# Designing a minibinder for an L-PSP family protein

The target was an endoribonuclease L-PSP family protein from Burkholderiales, possibly a single domain of it: MQIIDTSALPAPAGHYSRVVAQSGFVYLSGVLPSAAGTDPVKHDFRQQAQAVLRQCEQVLAAAGCTYADVVQATAYIVGSENWGVFNEVYAGFLGPHKPARTVVPVAELHYGYLVEVQLVAFNPRLAGAD

The starting design was a minibinder of 81 residues: GPFEGLELREAMEKLESRWRAARRPSDKVRLIEEAARALGVGDEKALKEHAREIERRLKAGEDPEALLDEAKAFILQHLPQ

Here is the predicted structure of the unmutated complex.
């Protein structure tokens, strides 16, 4: 297992790695809007979702990936009424690419955020790096 | 300290209020450090570097409201998970 260098981003503040790679698969830890400096009260769901997906894009890039390399996406949202807005923002980042996806309404997220996204991608250049 | 035990929302509201009331750059910067530590920010090196930079920019006459936004973003980016 390789821990991907994300030194351009603040170091993880907890017992986790921001990104790991194994056999070409790239696993992102869940990204909250806090990683982008987004305020959980001042910024609405759309703003938080946009911040999360932009942050995910930066984390993917650290592993040599783009959204086109994503094979699985899991989204946790607070308030199922936000599902449609999430779909709209998500489609804007993914474009025509349609990886495996799950959206899960949850009761709450850490610090009162409304959205968290976790991605799995594949980079064949990392398949032999072990 | 004045931020101890506060939830994130309350701590940020208090930070905003006290930031606007404080007149001296050093007093404003102390609020950043106190709020960050109370919220569990543990990267002391990054916090001190950020605080020094904010103080320098306050003394250089940069907009205190813009600098408050930057300080809040810094705290949010360093929250423990």

The site comprised a short target helix (Ser34 to Ala36), the loop following it (Gly37 to Lys42), and loops around Ala13 and Tyr111. Binder helix 1 rested Leu8 on target Pro40 and Tyr111, and Arg9 on Val41. Binder helix 4 ran along target residues 34 to 39 and reached Pro10, while the binder's tail, residues 79 to 81, met Tyr111, Ala13 and Tyr16.

All structures and binding effects here were computed rather than measured, reflecting how a structure prediction model judged the interface.

## The two helices and the tail

Step 1 was E13I, which, by the model's account, likely had no effect on binding. Glu13, in binder helix 1, had made no steady contact, whereas isoleucine touched target Val41. Binder Glu16 also came near the like-charged target Asp39, possibly offsetting that hydrophobic contact. The starting design was kept.

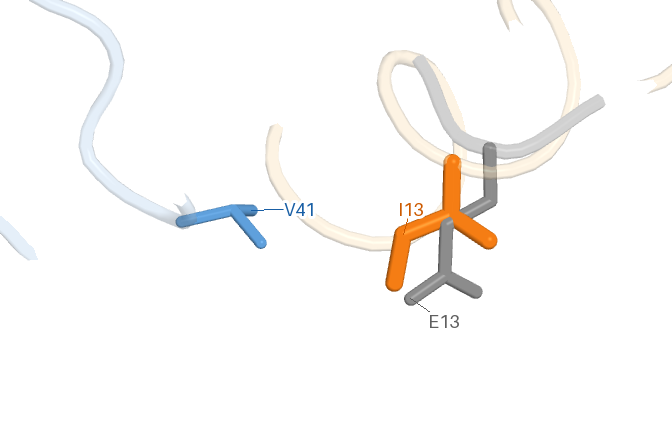
E13I beside target Val41, with the old side chain gray, the new one orange and target residues blue. Here and below, any dashes link polar atoms that lie close in one sampled model; the text goes by what most predictions agree on, which may be fewer bonds.

Step 2 was L79Y/P80L, and the computed call was far worse. In the tail, Leu79 had leaned on target Tyr111 and Pro80 had made a backbone hydrogen bond to it. The variant could not be placed reliably. Added bulk or the loss of proline's rigidity might have been responsible.

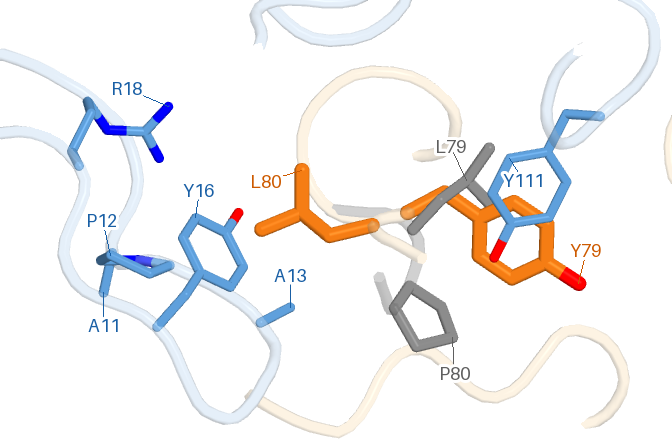
L79Y/P80L laid onto the earlier design's pose, near target Ala13, Tyr16 and Tyr111.

In step 3, predicted affinity following A73Y turned out lower. Ala73, in helix 4, had only grazed target Gly37. Tyrosine covered Ala36 and Gly37, but binder Gln77 lost its packing on both. Although the tail gained contacts, the ring seemed to displace a useful neighbor.

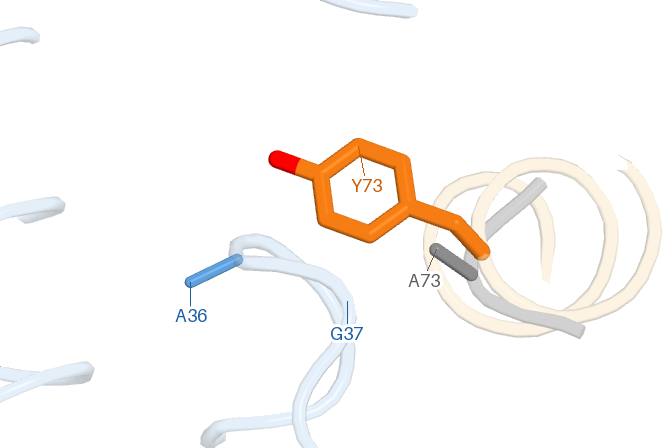
A73Y with target Ala36 and Gly37.

Step 4, L8F/H78I, was expected to fall far behind the best design so far if tested. It replaced the leucine lying on target Pro40 and Tyr111 and the histidine lying on Pro10. No dependable binding arrangement emerged, and neither swap could be blamed individually.

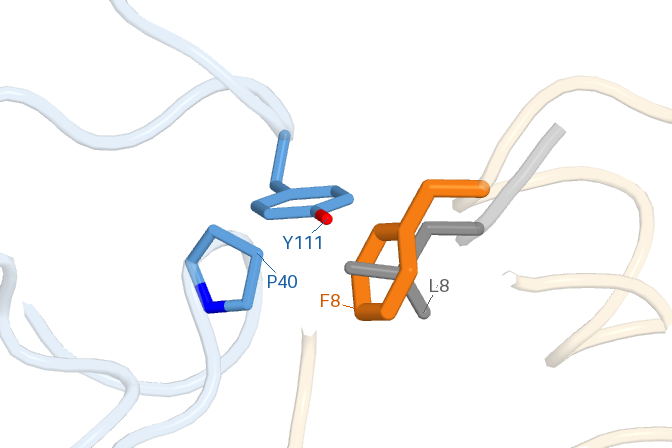
L8F with target Pro40 and Tyr111.

In step 5, the R9E/L76K variant was probably a much weaker binder than the best design so far. Arg9 had touched target Val41, and Leu76 had covered Gly37 and Asp39. The variant's placement was uncertain; reversing one charge and introducing another at a nonpolar position were both plausible causes.

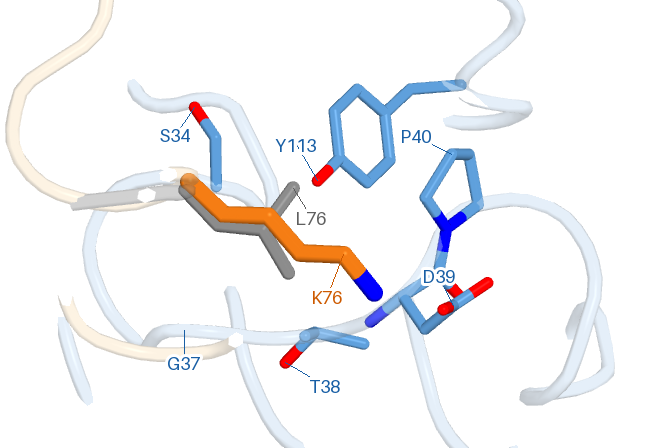
L76K laid onto the earlier design's pose, by target Ser34, Gly37 to Pro40, and Tyr113.

As for P80I in step 6, the binder was modelled as binding worse. Isoleucine kept the backbone hydrogen bond to target Tyr111 and added packing on Ala13. However, binder Gln81 lost its backbone bond to Ala13, picking up Leu32 instead. Proline may have held the tail in shape for that bond.

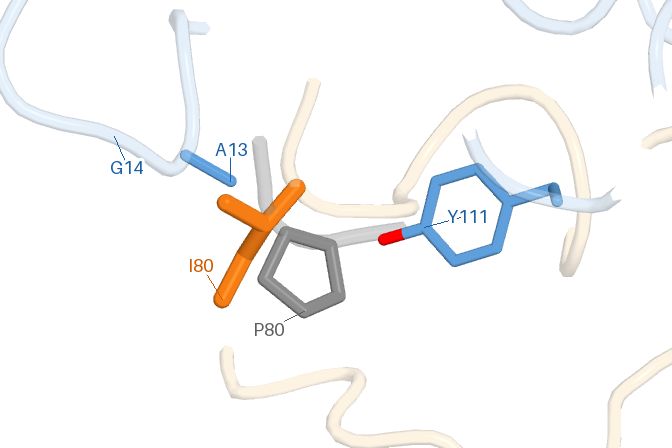
P80I with target Ala13, Gly14 and Tyr111.

Step 7, A73K/P80D, likely diminished binding according to the model. Lys73 brushed target Gly37 much as alanine had. Asp80 behaved like Ile80, keeping the Tyr111 bond and touching Ala13, while binder Gln81 again lost its Ala13 bond, this time bonding to Leu32. Binder Gln77 also lost its bond to the target Ala35 backbone. The recurring tail change suggested that proline mattered, though Lys73 may have contributed.

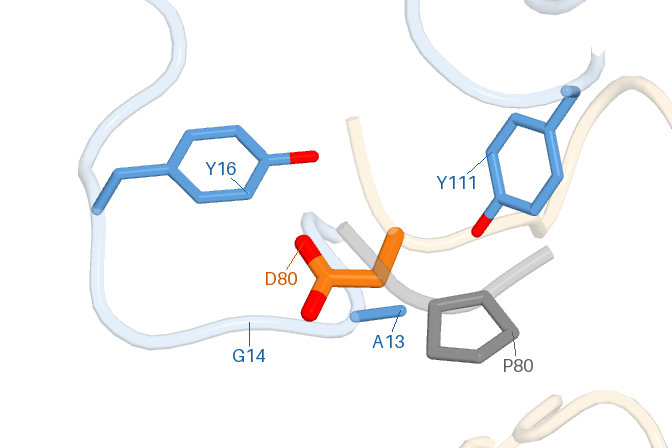
P80D with target Ala13, Gly14, Tyr16 and Tyr111.

Step 8 was A73D alone, and the predicted verdict was far worse. Where alanine had skimmed target Gly37, aspartate left the complex without a trustworthy pose. A carboxylate so near the target backbone may have been costly to strip of water. The starting design still stood.

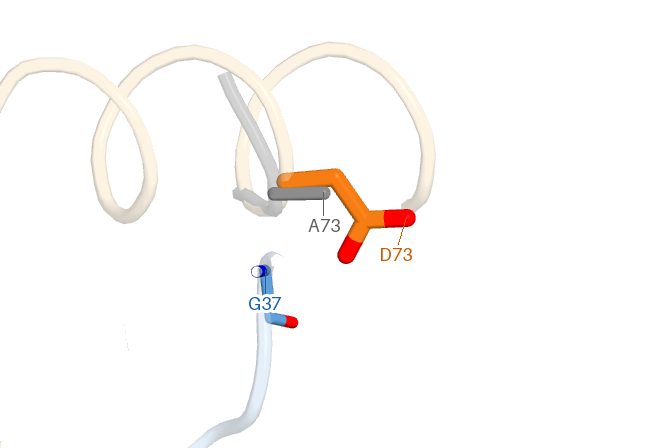
A73D beside target Gly37.

## Helix 1 at Val41

In step 9, computed affinity following R9K/E13I turned out higher. Arg9 had touched only target Val41, but lysine reached Pro40 and Gly112 too. Ile13 met Val41, binder Leu8 gained target Tyr113, and binder Glu16 again approached Asp39. Since E13I alone had made no difference, lysine appeared to matter, by itself or together with isoleucine; its slimmer tip may have let the helix settle more snugly. Both swaps were carried forward.

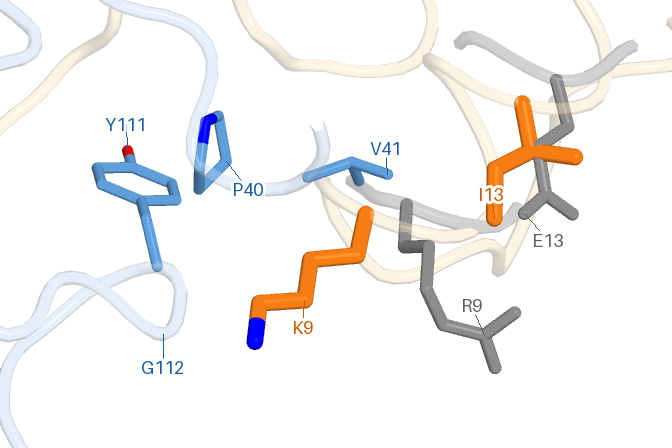
R9K/E13I with target Pro40, Val41, Tyr111 and Gly112.

## The end of helix 4 and the terminal residue

Step 10, L76I, was expected to come out about level with the best design so far. Leucine now lay on target Gly37, Thr38 and Asp39; isoleucine traded Thr38 for Ser34. The similar side chains apparently covered this stretch about equally well, and leucine stayed.

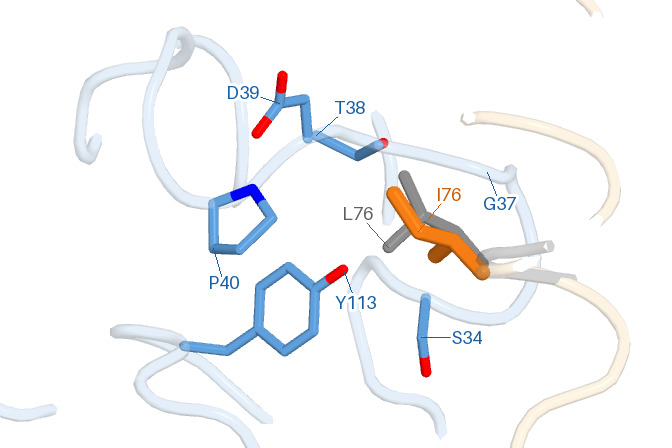
L76I with target Ser34, Gly37 to Pro40, and Tyr113.

Against the best design so far, step 11's L76M/H78L variant was probably the weaker binder. Methionine extended Leu76's contacts to target Ser34 and Pro40, but Leu78 made only glancing contact with Pro10 and Ala13, where histidine had rested on Pro10. That loss or methionine's flexibility could have outweighed the wider coverage.

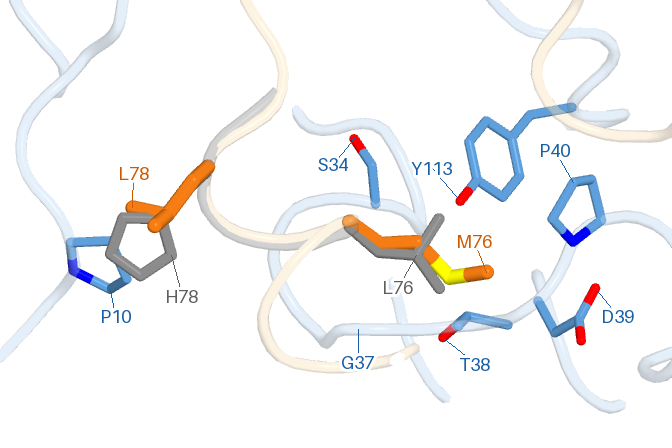
L76M/H78L with target Pro10, Ser34, Gly37 to Pro40, and Tyr113.

With Q81H in step 12, the binder ended up binding better in the prediction. The terminal residue kept its backbone bond to target Ala13 and gave up Tyr16, gaining a hydrogen bond to His110 and packing on Tyr111. Histidine's ring, both polar and aromatic, seemed suited to those two neighbors. The swap was kept.

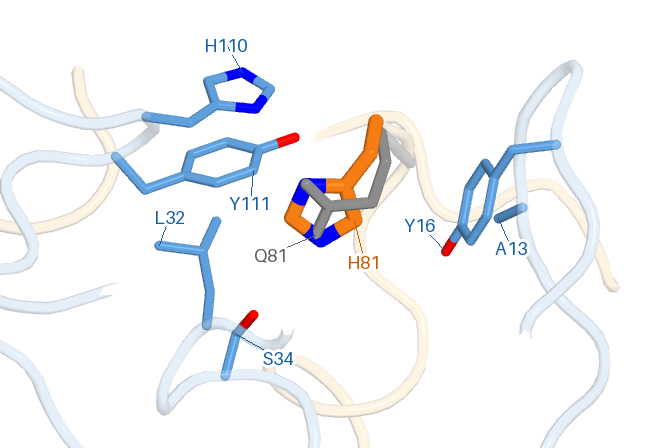
Q81H with target Ala13, Tyr16, His110 and Tyr111.

The model suggested that step 13, L76I/H78R, likely enhanced binding. Ile76 spanned target Ser34, Gly37, Thr38 and Asp39, where leucine in this design had touched only Gly37 and Asp39. Arg78 kept the Pro10 contact. Binder Met12 gained Asp39, binder Ala73 settled on Gly37, and binder Glu16 no longer sat close to Asp39. L76I had been neutral before His81 arrived, so the credit could not be assigned to either swap. Both were carried forward.

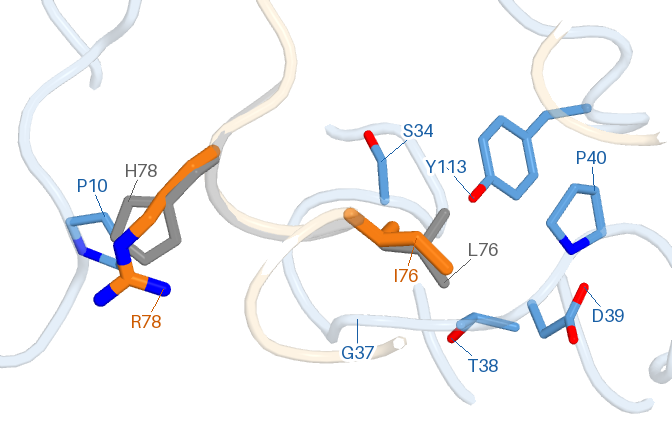
L76I/H78R with target Pro10, Ser34, Gly37 to Pro40, and Tyr113.

## Around the Asp39 to Lys42 loop and Tyr111

Step 14 was L8Q, and the computed call was far worse. Leu8 had nestled among target Pro40, Tyr111 and Tyr113. Glutamine retained the first two and hydrogen-bonded to Tyr113, but binder Lys9 lost Pro40 and Gly112, and binder Met12 lost Asp39. A polar amide seemed a poor fit among these rings.

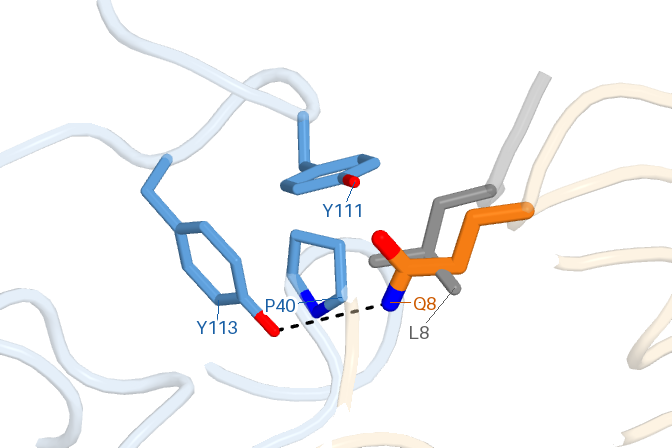
L8Q with target Pro40, Tyr111 and Tyr113.

In step 15, predicted affinity after I13A/E16Q was lower. Ile13 had touched target Val41, and Glu16 had by now formed a salt bridge with target Lys42; neither replacement held a steady contact. Binder Met12 also left Asp39. Binder Asp69 took up a salt bridge with Lys42, apparently without making up the losses.

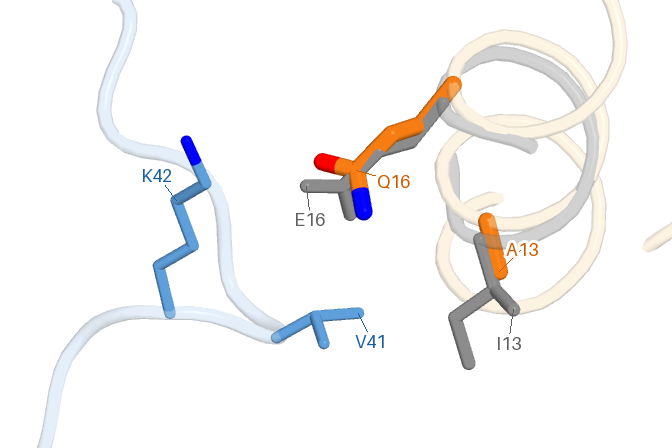
I13A/E16Q with target Val41 and Lys42.

Step 16, L8V, was expected to trail the best design so far. Valine kept target Tyr111 but lost Pro40 and Tyr113, while binder Lys72 gained packing on Asp39. Though hydrophobic, valine was probably too short to bridge the three rings.

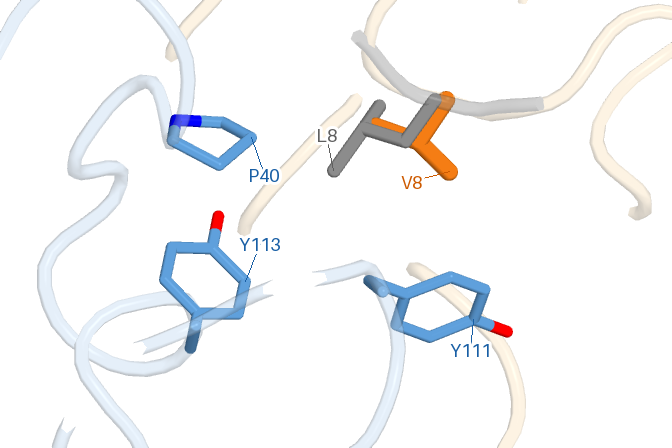
L8V with target Pro40, Tyr111 and Tyr113.

In step 17, L8F/K72Y was predicted to be much the weaker binder beside the best design so far. Phe8 kept target Pro40 and Tyr111 but lost Tyr113. In helix 4, Lys72's salt bridge with target Asp39 gave way to tyrosine packing on Lys42. Binder Lys9 lost Pro40 and Gly112, and Ile13 lost Val41. The larger ring at position 8 may have dislodged helix 1, but its effect was not isolated.

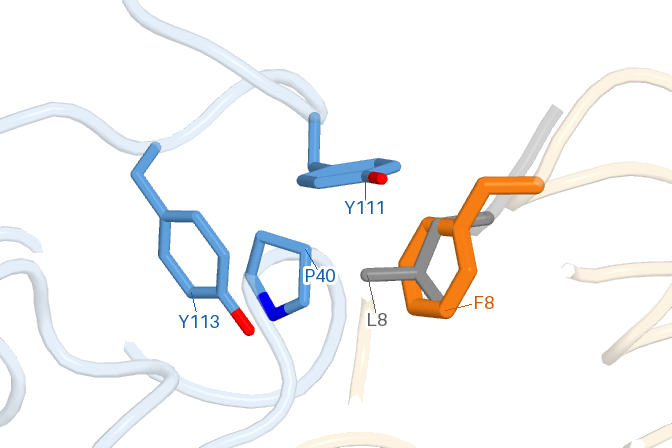
L8F with target Pro40, Tyr111 and Tyr113.

As for K72N in step 18, the binder was computed to bind worse. The shorter, neutral asparagine only brushed target Asp39 and Lys42. This single swap suggested that Lys72's salt bridge was worth having.

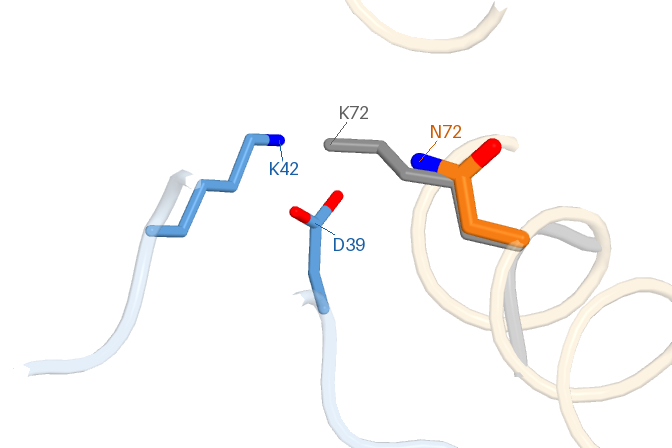
K72N with target Asp39 and Lys42.

## Helix 4 and the tail

By the model's account, step 19, I76T/L79Y, likely diminished binding greatly. Ile76 had spanned target Ser34 and Gly37 to Asp39, and Leu79 had rested on Tyr111. No reliable pose was found. Tyr79 had now appeared in two such variants, though never alone, and the smaller, polar Thr76 was equally suspect.

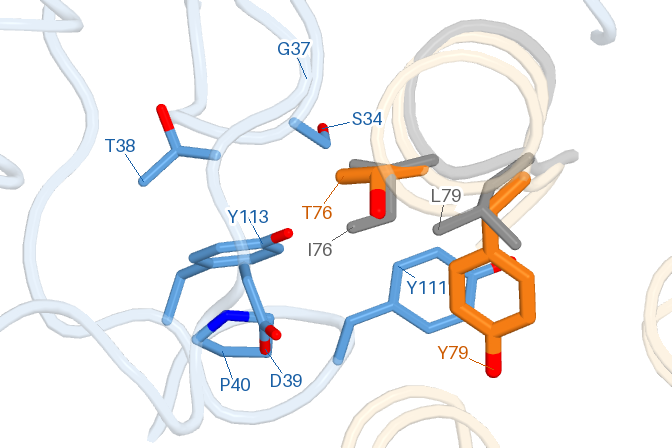
I76T/L79Y laid onto the earlier design's pose, by target Ser34, Gly37 to Pro40, Tyr111 and Tyr113.

## The whole interface

The best design overall came from step 13 and carried R9K/E13I/L76I/H78R/Q81H. It was predicted to bind far better than the start, with a confidently modelled interface.

Its sequence was: GPFEGLELKEAMIKLESRWRAARRPSDKVRLIEEAARALGVGDEKALKEHAREIERRLKAGEDPEALLDEAKAFIIQRLPH

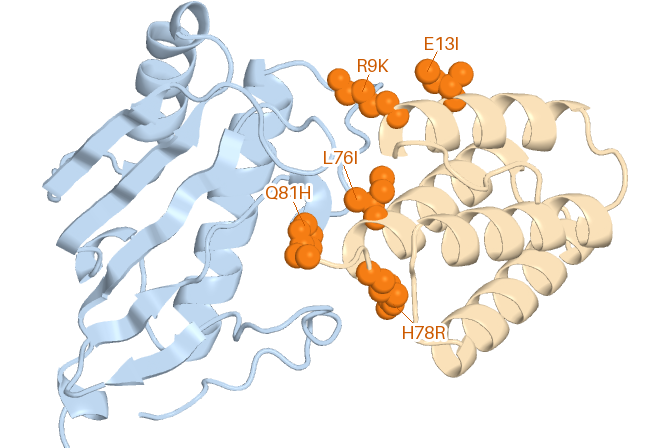
The final complex, with the target pale blue, the binder pale orange and side chains that differ from the start as orange spheres.

On binder helix 1, the predictions favored leucine at position 8, among target Pro40, Tyr111 and Tyr113, over shorter or polar residues; both variants with phenylalanine there also fared badly. They favored Lys9 and Ile13 together at target Val41. Complementary charges suited this target loop, with binder Lys72 facing Asp39 and, less certainly, binder Glu16 facing Lys42.

On helix 4, they favored a small Ala73 at target Gly37 and isoleucine or leucine at position 76, alongside Gln77 bonding to the target Ala35 backbone and Arg78 resting on Pro10. In the tail, they favored Leu79 on target Tyr111, Pro80 preserving the backbone bonds, and His81 reaching target His110 and Tyr111. They argued against bulk or charge at position 73, replacing Pro80, and adding contacts at the cost of neighboring ones.